The target is a cyclase from Streptomyces.

Target sequence: MTRFELETRIAAPVPLVFGLSLDVDAHTASMARSGERAVAGVTSGTMALGDTVTWRARHFGVVWRMTSRITAYDHPTHFVDEQTAGPFHHWWHAHHFTPDGHGGTLMRDEITFQAPLGPLGRLAERAALDRYMPHLMRERNAHLRAVAEREAGGAPGGGVGGG

Starting minibinder sequence: HPNESPEEKARREARKEELQAILSITDGAHLILKVLLEVVEERAPGSKLGKKIAKALRKGIRAFQKIIRVLERQIAALD

Backbone model:
């Protein structure tokens, strides 16, 4: 079982960042380089508690199909998605959103995953996936931050005074 | 699926779900073999043992690719 955490400071209000994190269209845009697409479940718009989405993406030259479900939901501070069908033995991802004290958001991601195939999976984790998965999530988070800050008016000066 | 009863629809959808779950697990196995092949080719490209392992991994990868194609066709037939 591999566990890692990421923290990302985002110059955008908590409810905006929370909403974008559950937006299927925003996620698709954030993972465009892997060709990730929503192919079943909630394929457009915002996910809520109990919703599923099935993702199709390419990594290491292999197509992945993964179904995730929103299994915990506390607007606007917390939600969890878990794999219900997919390439991992286990996948669990908690999202936390707290104010940063300056009108922005401190977003924390807590991820636990386990590759399949027992000892071979453990070897693939140690040899590659333990570095690859955090890297992939950092790229996702950087894109989410860019979108959130643009919507909050970070680029054109905030529009209506910060929010 | 004109004239499909609610019960027939439920059975078709359950079968599709089962096949999709099997496909997703198969994707995981396929990925793990691809990851291991890349590691072997990066770290032991010229070694006799590395070549034997790479050959076995490629054989397994090809087998999983065939299985994936069959599953994809079966799922498409239920759409």
């Amino acid at each position: 079982m591999t566990r890692f955490e990421l923290e990302t400071r985002i110059a955008a209000p908590v409810p905006l960042v929370f909403g974008l994190s559950l937006d299927v269209d925003a996620h698709t845009a954030s993972m465009a380089r892997s060709g990730e697409r929503a192919v079943a479940g909630v394929t457009s718009g915002t996910m809520a508690l109990g919703d599923t989405v099935t993702w199709r993406a390419r990594h290491f030259g292999v197509v992945w199909r993964m179904t995730s479900r929103i299994t915990a939901y506390d607007h606007p501070t917390h939600f969890v998605d878990e794999q219900t069908a997919g390439p991992f033995h286990h996948w669990w991802h908690a999202h936390h959103f707290t104010p940063d004290g300056h009108g922005g958001t401190l977003m924390r991601d807590e991820i636990t995953f386990q590759a399949p195939l027992g000892p071979l999976g453990r070897l693939a984790e140690r040899a590659a996936l333990d570095r690859y998965m955090p890297h992939l999530m950092r790229e996702r988070n950087a894109h989410l931050r860019a979108v959130a800050e643009r919507e909050a008016g970070g680029a054109p000066g905030g529009g209506v005074g910060g929010g | 699926h004109p004239n499909e009863s609610p019960e027939e629809k439920a059975r078709r959808e359950a079968r599709k779900e089962e096949l999709q779950a099997i496909l997703s697990i198969t994707d995981g196995a396929h990925l793990i073999l691809k990851v291991l092949l890349e590691v072997v080719e990066e770290r032991a490209p010229g070694s006799k043992l590395g070549k034997k392992i790479a050959k076995a991994l490629r054989k397994g990868i090809r087998a999983f690719q065939k299985i994936i194609r069959v599953l994809e066709r079966q799922i498409a037939a239920l759409d």

Every structure and binding outcome described here is a prediction, and none is a measurement.

The first mutant changes Glu38 to Ser in the binder's first helix, and it ranks about the same as the starting design. Glu38 only grazes the target's Phe60, while the shorter serine rests against that ring. Neither the steadier contact nor the loss of the negative charge brings an evident benefit, so the starting design remains the current lead.

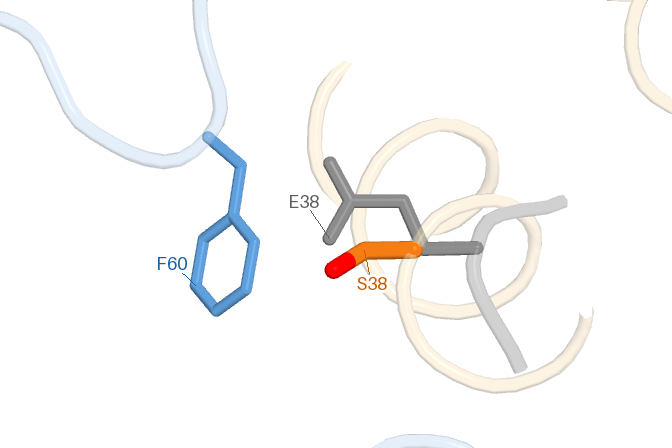
Glu38 to Ser beside the target's Phe60, with the old side chain in gray, the new one in orange and the target in blue. Only one of the repeated predictions is pictured each time, with dashes for its possible hydrogen bonds; the description keeps to bonds found in a majority of the models.

Changing His30 to Phe, earlier in the same helix, weakens predicted binding. Both rings lie against Val62 on a target strand, so the contacts do not explain the difference. The site may suit histidine's smaller, polar ring better than a purely hydrophobic one. His30 stays.

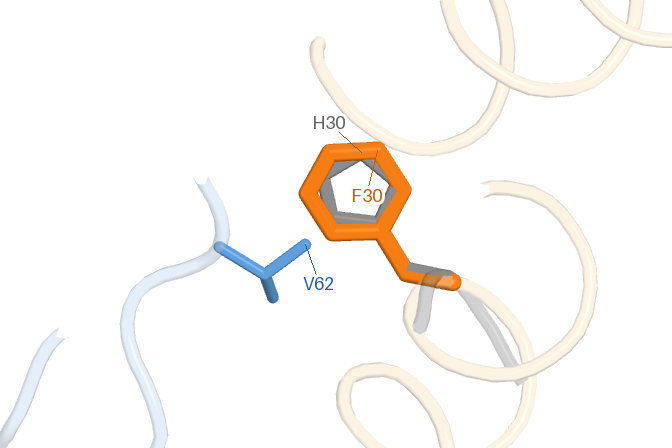
His30 to Phe, shown with the target's Val62.

With Val35 to Met, predicted affinity falls. Valine touches the target's Phe60 and Ala124, whereas methionine keeps Phe60 but trades Ala124 for Ala128 and Leu129. Elsewhere, the binder's Asp27 loses its salt bridge to target Arg65, and its Ile32 and Lys34 lose contact with target Leu120 and Val62, respectively. The longer side chain may be nudging the whole helix out of position, and the mutation is dropped.

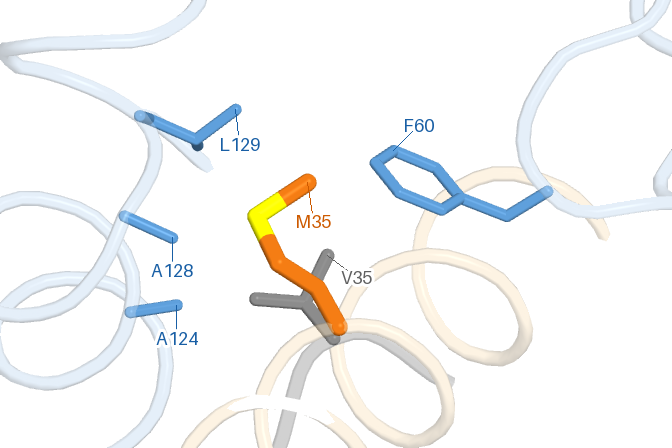
Val35 to Met among the target's Phe60, Ala124, Ala128 and Leu129.

Asp27 to Glu gives a predicted gain. Both acids form a salt bridge with the target's strand residue Arg65 and a hydrogen bond to its backbone. Glutamate also lies against the neighbouring Trp64, so its extra methylene probably adds nonpolar contact while preserving the polar anchor. Further along, binder Arg43 gains contact with target Ala127, and binder Ile32 loses target Leu120. This mutant becomes the current lead.

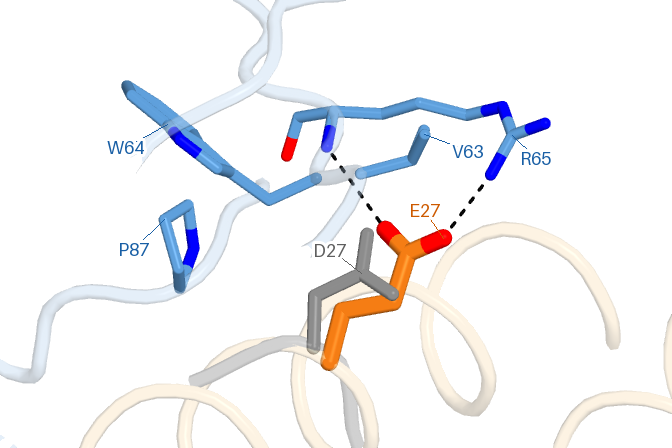
Asp27 to Glu with the target's Val63, Trp64, Arg65 and Pro87.

The next mutant combines Ser24 to Lys with Lys34 to Arg, and it ranks far worse. In the current lead, Ser24 sits against the target's loop residue Gly86, and Lys34 against its Val62. The mutant cannot be placed reliably on the target, so there are no new contacts to compare. A long, positive lysine could be crowded by the loop or repelled by the target's Arg65, but the loss cannot be assigned to either mutation alone. Neither is kept.

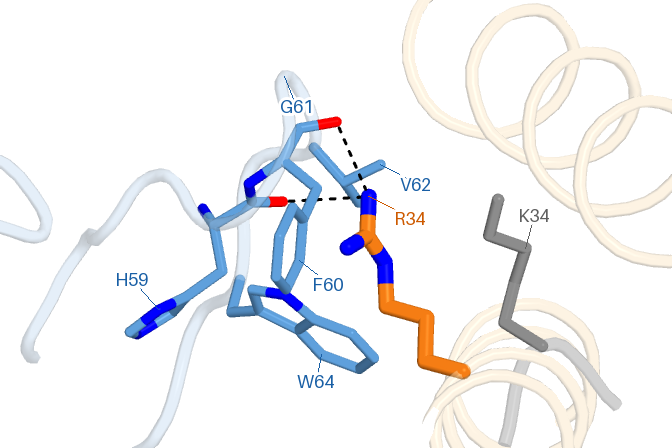
Lys34 to Arg near the target's His59, Phe60, Val62 and Trp64.

Predicted affinity rises when the binder's Leu31 is changed to Phe. In the current lead, leucine contacts the target's Phe60 and Val62. Phenylalanine retains these and also reaches His59, Trp64 and Leu129, while binder Val35 picks up Leu129 as well. The broad ring appears to fill this aromatic, largely hydrophobic patch more completely. Phe31 joins Glu27 in the current lead.

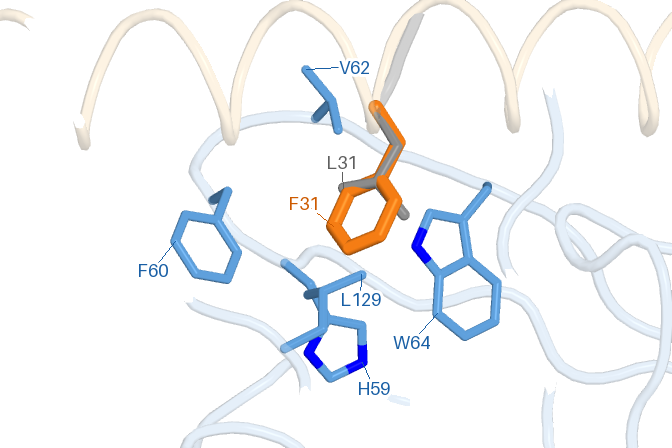
Leu31 to Phe among the target's His59, Phe60, Val62, Trp64 and Leu129.

Shortening Ile25 to Val leaves predicted binding essentially unchanged. Either side chain merely brushes the target's Gly86, which suggests that the missing methyl group contributes little to the interface. A salt bridge appears between Glu72, on the binder's second helix, and target Arg65 without lifting the ranking. The current lead stays as it is.

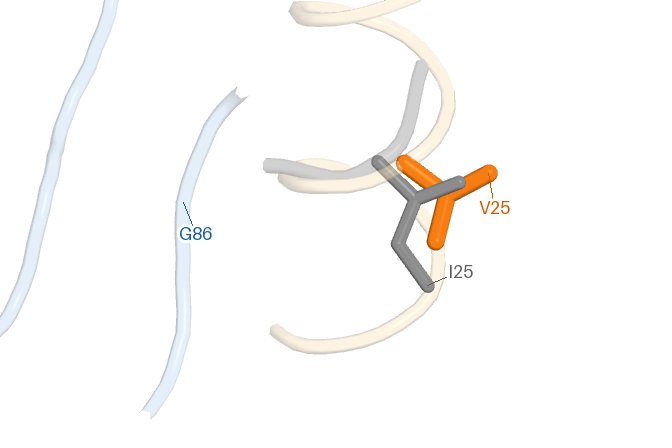
Ile25 to Val beside the target's Gly86.

For Ser24 to Gln, the predicted effect is negative. Glutamine gives up serine's contact with target Gly86, lies along Arg65 and Ala85 instead, and forms a hydrogen bond to Thr67. Meanwhile, binder Val35 loses target Ala124. A longer side chain here may disturb the seating of the helix by more than its new interactions repay, so Ser24 is retained.

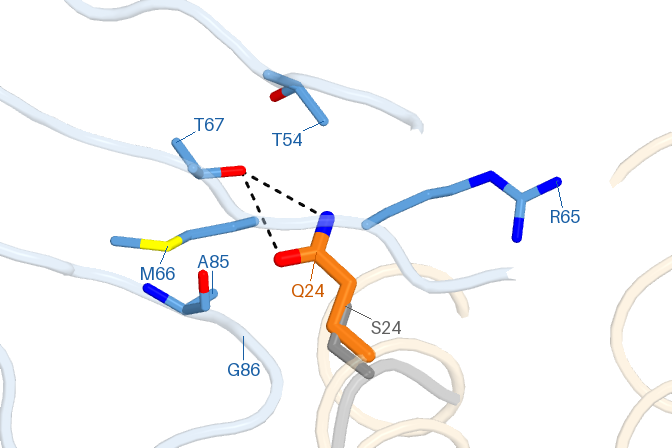
Ser24 to Gln with the target's Arg65, Thr67, Ala85 and Gly86.

Pairing Leu36 to Val with Val39 to Met produces a predicted loss. Both binder positions face a helical stretch of the target. Val36 still meets Leu120 and Ala124 but no longer reaches Leu123, which Met39 now touches in addition to Ala127. Other contacts also appear: binder Leu23 with target Arg65, binder Ile32 with target Leu120, and the salt bridge from binder Glu72 to Arg65. The contacts therefore offer no clear explanation. Valine's lower helix propensity or methionine's flexibility could contribute, and both mutations are left behind.

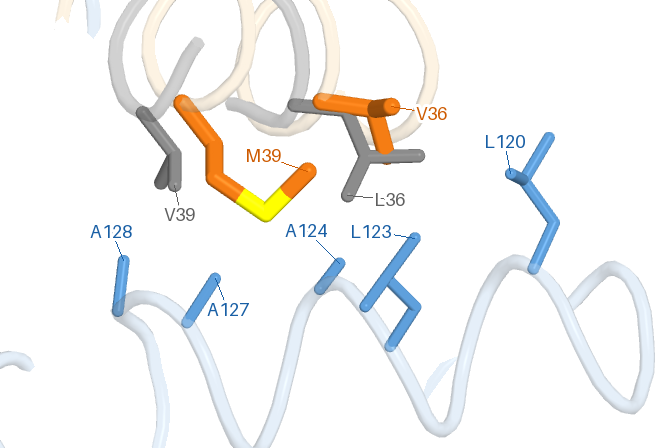
Leu36 to Val and Val39 to Met facing the target's Leu120, Leu123, Ala124 and Ala127.

A mutant carrying Ile25 to Ala and Ala29 to Lys ranks better. Position 25 still only skims the target's Gly86. Where Ala29 touches target Leu117, lysine extends over Pro116 too. Binder Leu33 also gains Leu117, although binder Val35 loses target Ala124. The hydrocarbon part of lysine may cover this nonpolar loop while its charge stays in water, and alanine may steady the binder helix, but their contributions cannot be separated. Both pass into the current lead.

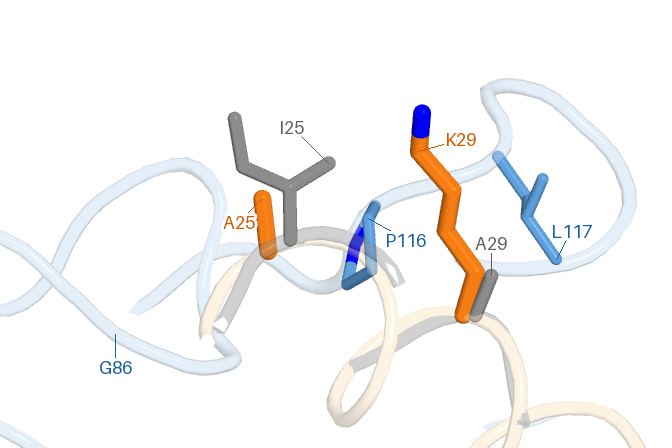
Ala29 to Lys and Ile25 to Ala with the target's Gly86, Pro116 and Leu117.

The predicted effect of Ser24 to Ala is neutral. In the current lead, serine touches target Gly86 and also forms a hydrogen bond to the backbone of Arg65. Alanine keeps only the Gly86 contact, at no apparent cost. Taken with the glutamine result, this suggests that small size matters more here than the hydroxyl group. The current lead keeps serine.

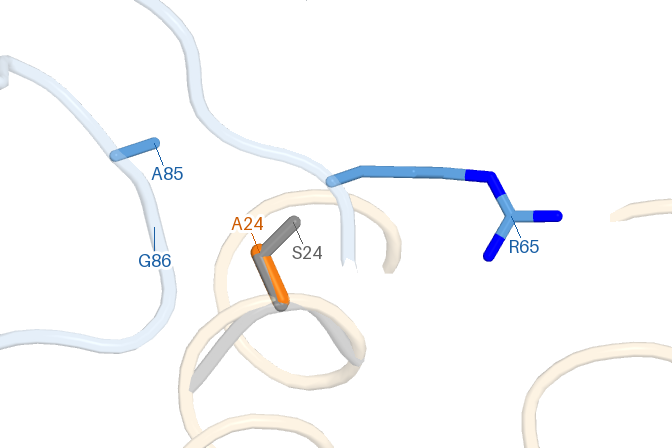
Ser24 to Ala near the target's Arg65, Ala85 and Gly86.

Predicted affinity holds steady with Ile32 to Val. Isoleucine nestles among the target's Ala115, Pro116, Leu117 and Ala124. Valine keeps Pro116 and Leu117, loses the alanines and gains Leu120, while binder Val35 recovers Ala124. These hydrophobic contacts seem able to rearrange around a slightly smaller branched side chain. With no advantage, the mutation is not adopted.

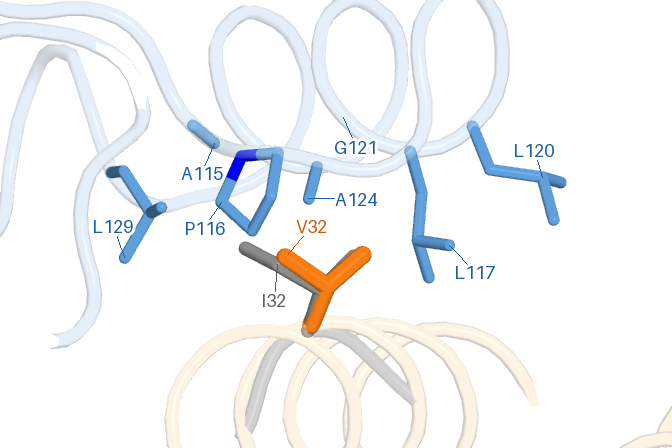
Ile32 to Val among the target's Ala115, Pro116, Leu117, Leu120 and Ala124.

Changing Leu36 to Arg brings a large predicted loss. Leucine lies against Leu120, Leu123 and Ala124 of the target, and with arginine in its place the prediction yields no dependable bound arrangement. The likely reason is that a charged group must shed water to enter this nonpolar patch and finds no partner there to compensate. Leu36 stays.

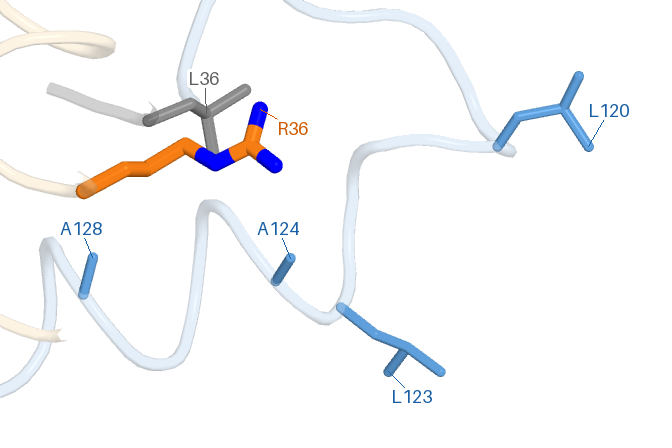
Leu36 to Arg beside the target's Leu120, Leu123, Ala124 and Ala128.

Leu23 to Asp ranks level with the current lead. Leucine makes only a glancing contact with the target's Arg65, and aspartate makes no lasting contact at all. An acid near an arginine does not necessarily form a salt bridge, and this position seems too peripheral to matter much. The mutation is not carried forward.

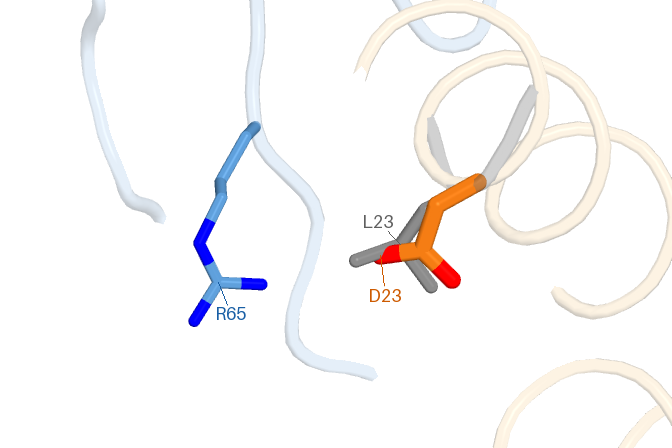
Leu23 to Asp near the target's Arg65.

Trimming Glu38 to Ala makes no appreciable difference to predicted binding. In the current lead, glutamate rests against the target's Phe60, and alanine does the same. As with serine earlier, the result suggests that neither the length nor the charge of this side chain is needed. Glu38 remains.

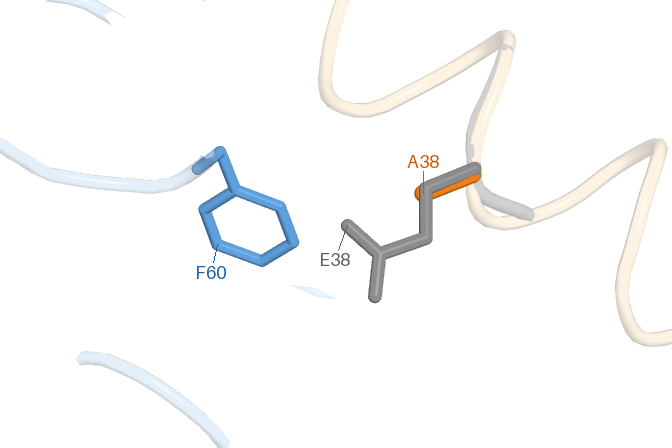
Glu38 to Ala beside the target's Phe60.

The charge reversal Arg43 to Glu has little predicted effect. Arginine leans on the target's Ala127 and donates a hydrogen bond to its backbone, whereas glutamate has no persistent target partner. The contacts alone would suggest a loss, but a hydrogen bond at the edge of an interface may be easily replaced by water. The current lead is unchanged.

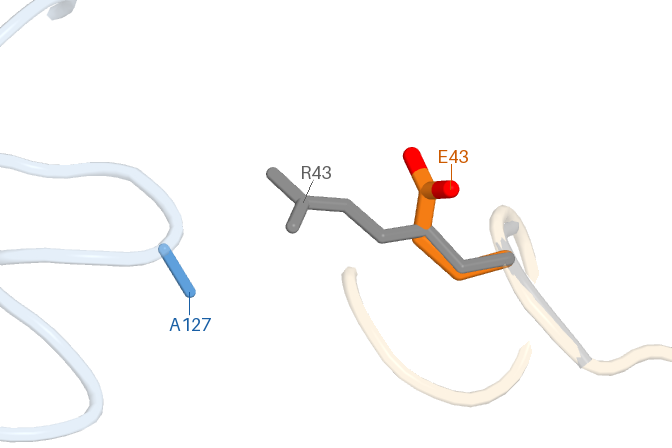
Arg43 to Glu with the target's Ala127.

Combining Ile32 to Val with Leu33 to Lys leaves predicted affinity about where it is. Val32 holds on to the target's Pro116 and Leu117 but loses Ala115 and Ala124. Lys33 touches Leu117 just as leucine does, probably through the hydrocarbon portion of its side chain. The result agrees with the neutral effect of Val32 alone, and neither mutation is kept.

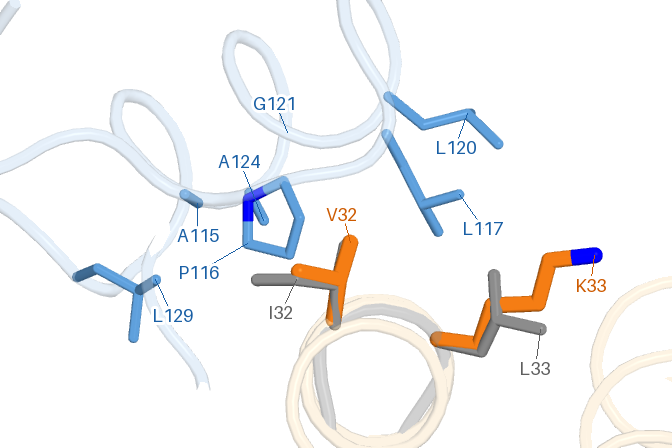
Ile32 to Val and Leu33 to Lys with the target's Ala115, Pro116, Leu117 and Ala124.

The best design overall carries Ile25 to Ala, Asp27 to Glu, Ala29 to Lys and Leu31 to Phe. It ranks far better than the starting design, and its interface is predicted with confidence.

Final minibinder sequence: HPNESPEEKARREARKEELQAILSATEGKHFILKVLLEVVEERAPGSKLGKKIAKALRKGIRAFQKIIRVLERQIAALD

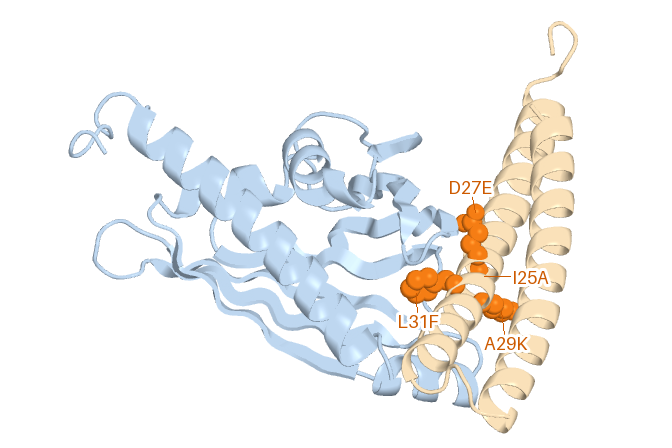
The whole final complex, with the target in pale blue, the binder in pale orange and the side chains that differ from the start as orange spheres.

The predictions favor a binder that lays one helix across the target's hydrophobic surface, with a polar anchor beside it. At binder position 27 they prefer glutamate to aspartate, probably because it pairs with target Arg65 while also reaching Trp64. At position 31 they prefer phenylalanine to leucine, with the ring set among the target's His59, Phe60, Val62, Trp64 and Leu129. Aliphatic residues complete the binder's hydrophobic face: isoleucine or valine at 32, a compact valine at 35, and leucine at 36 together with valine at 39.

Around this core, the predictions favor a small residue, serine or alanine, at binder position 24 and histidine over phenylalanine at 30. Lys29, lying across the target's Pro116 and Leu117, is favored in combination with Ala25. Binder positions 23, 33, 38 and 43 tolerate the substitutions tried, including changes of charge.

The changes to avoid in the binder are arginine at 36, methionine at 35 and a long side chain such as glutamine at 24, along with the pairs Lys24 with Arg34 and Val36 with Met39. Extra bulk appears to strengthen predicted binding only where the target has room for it, and new contacts alone do not ensure a predicted gain.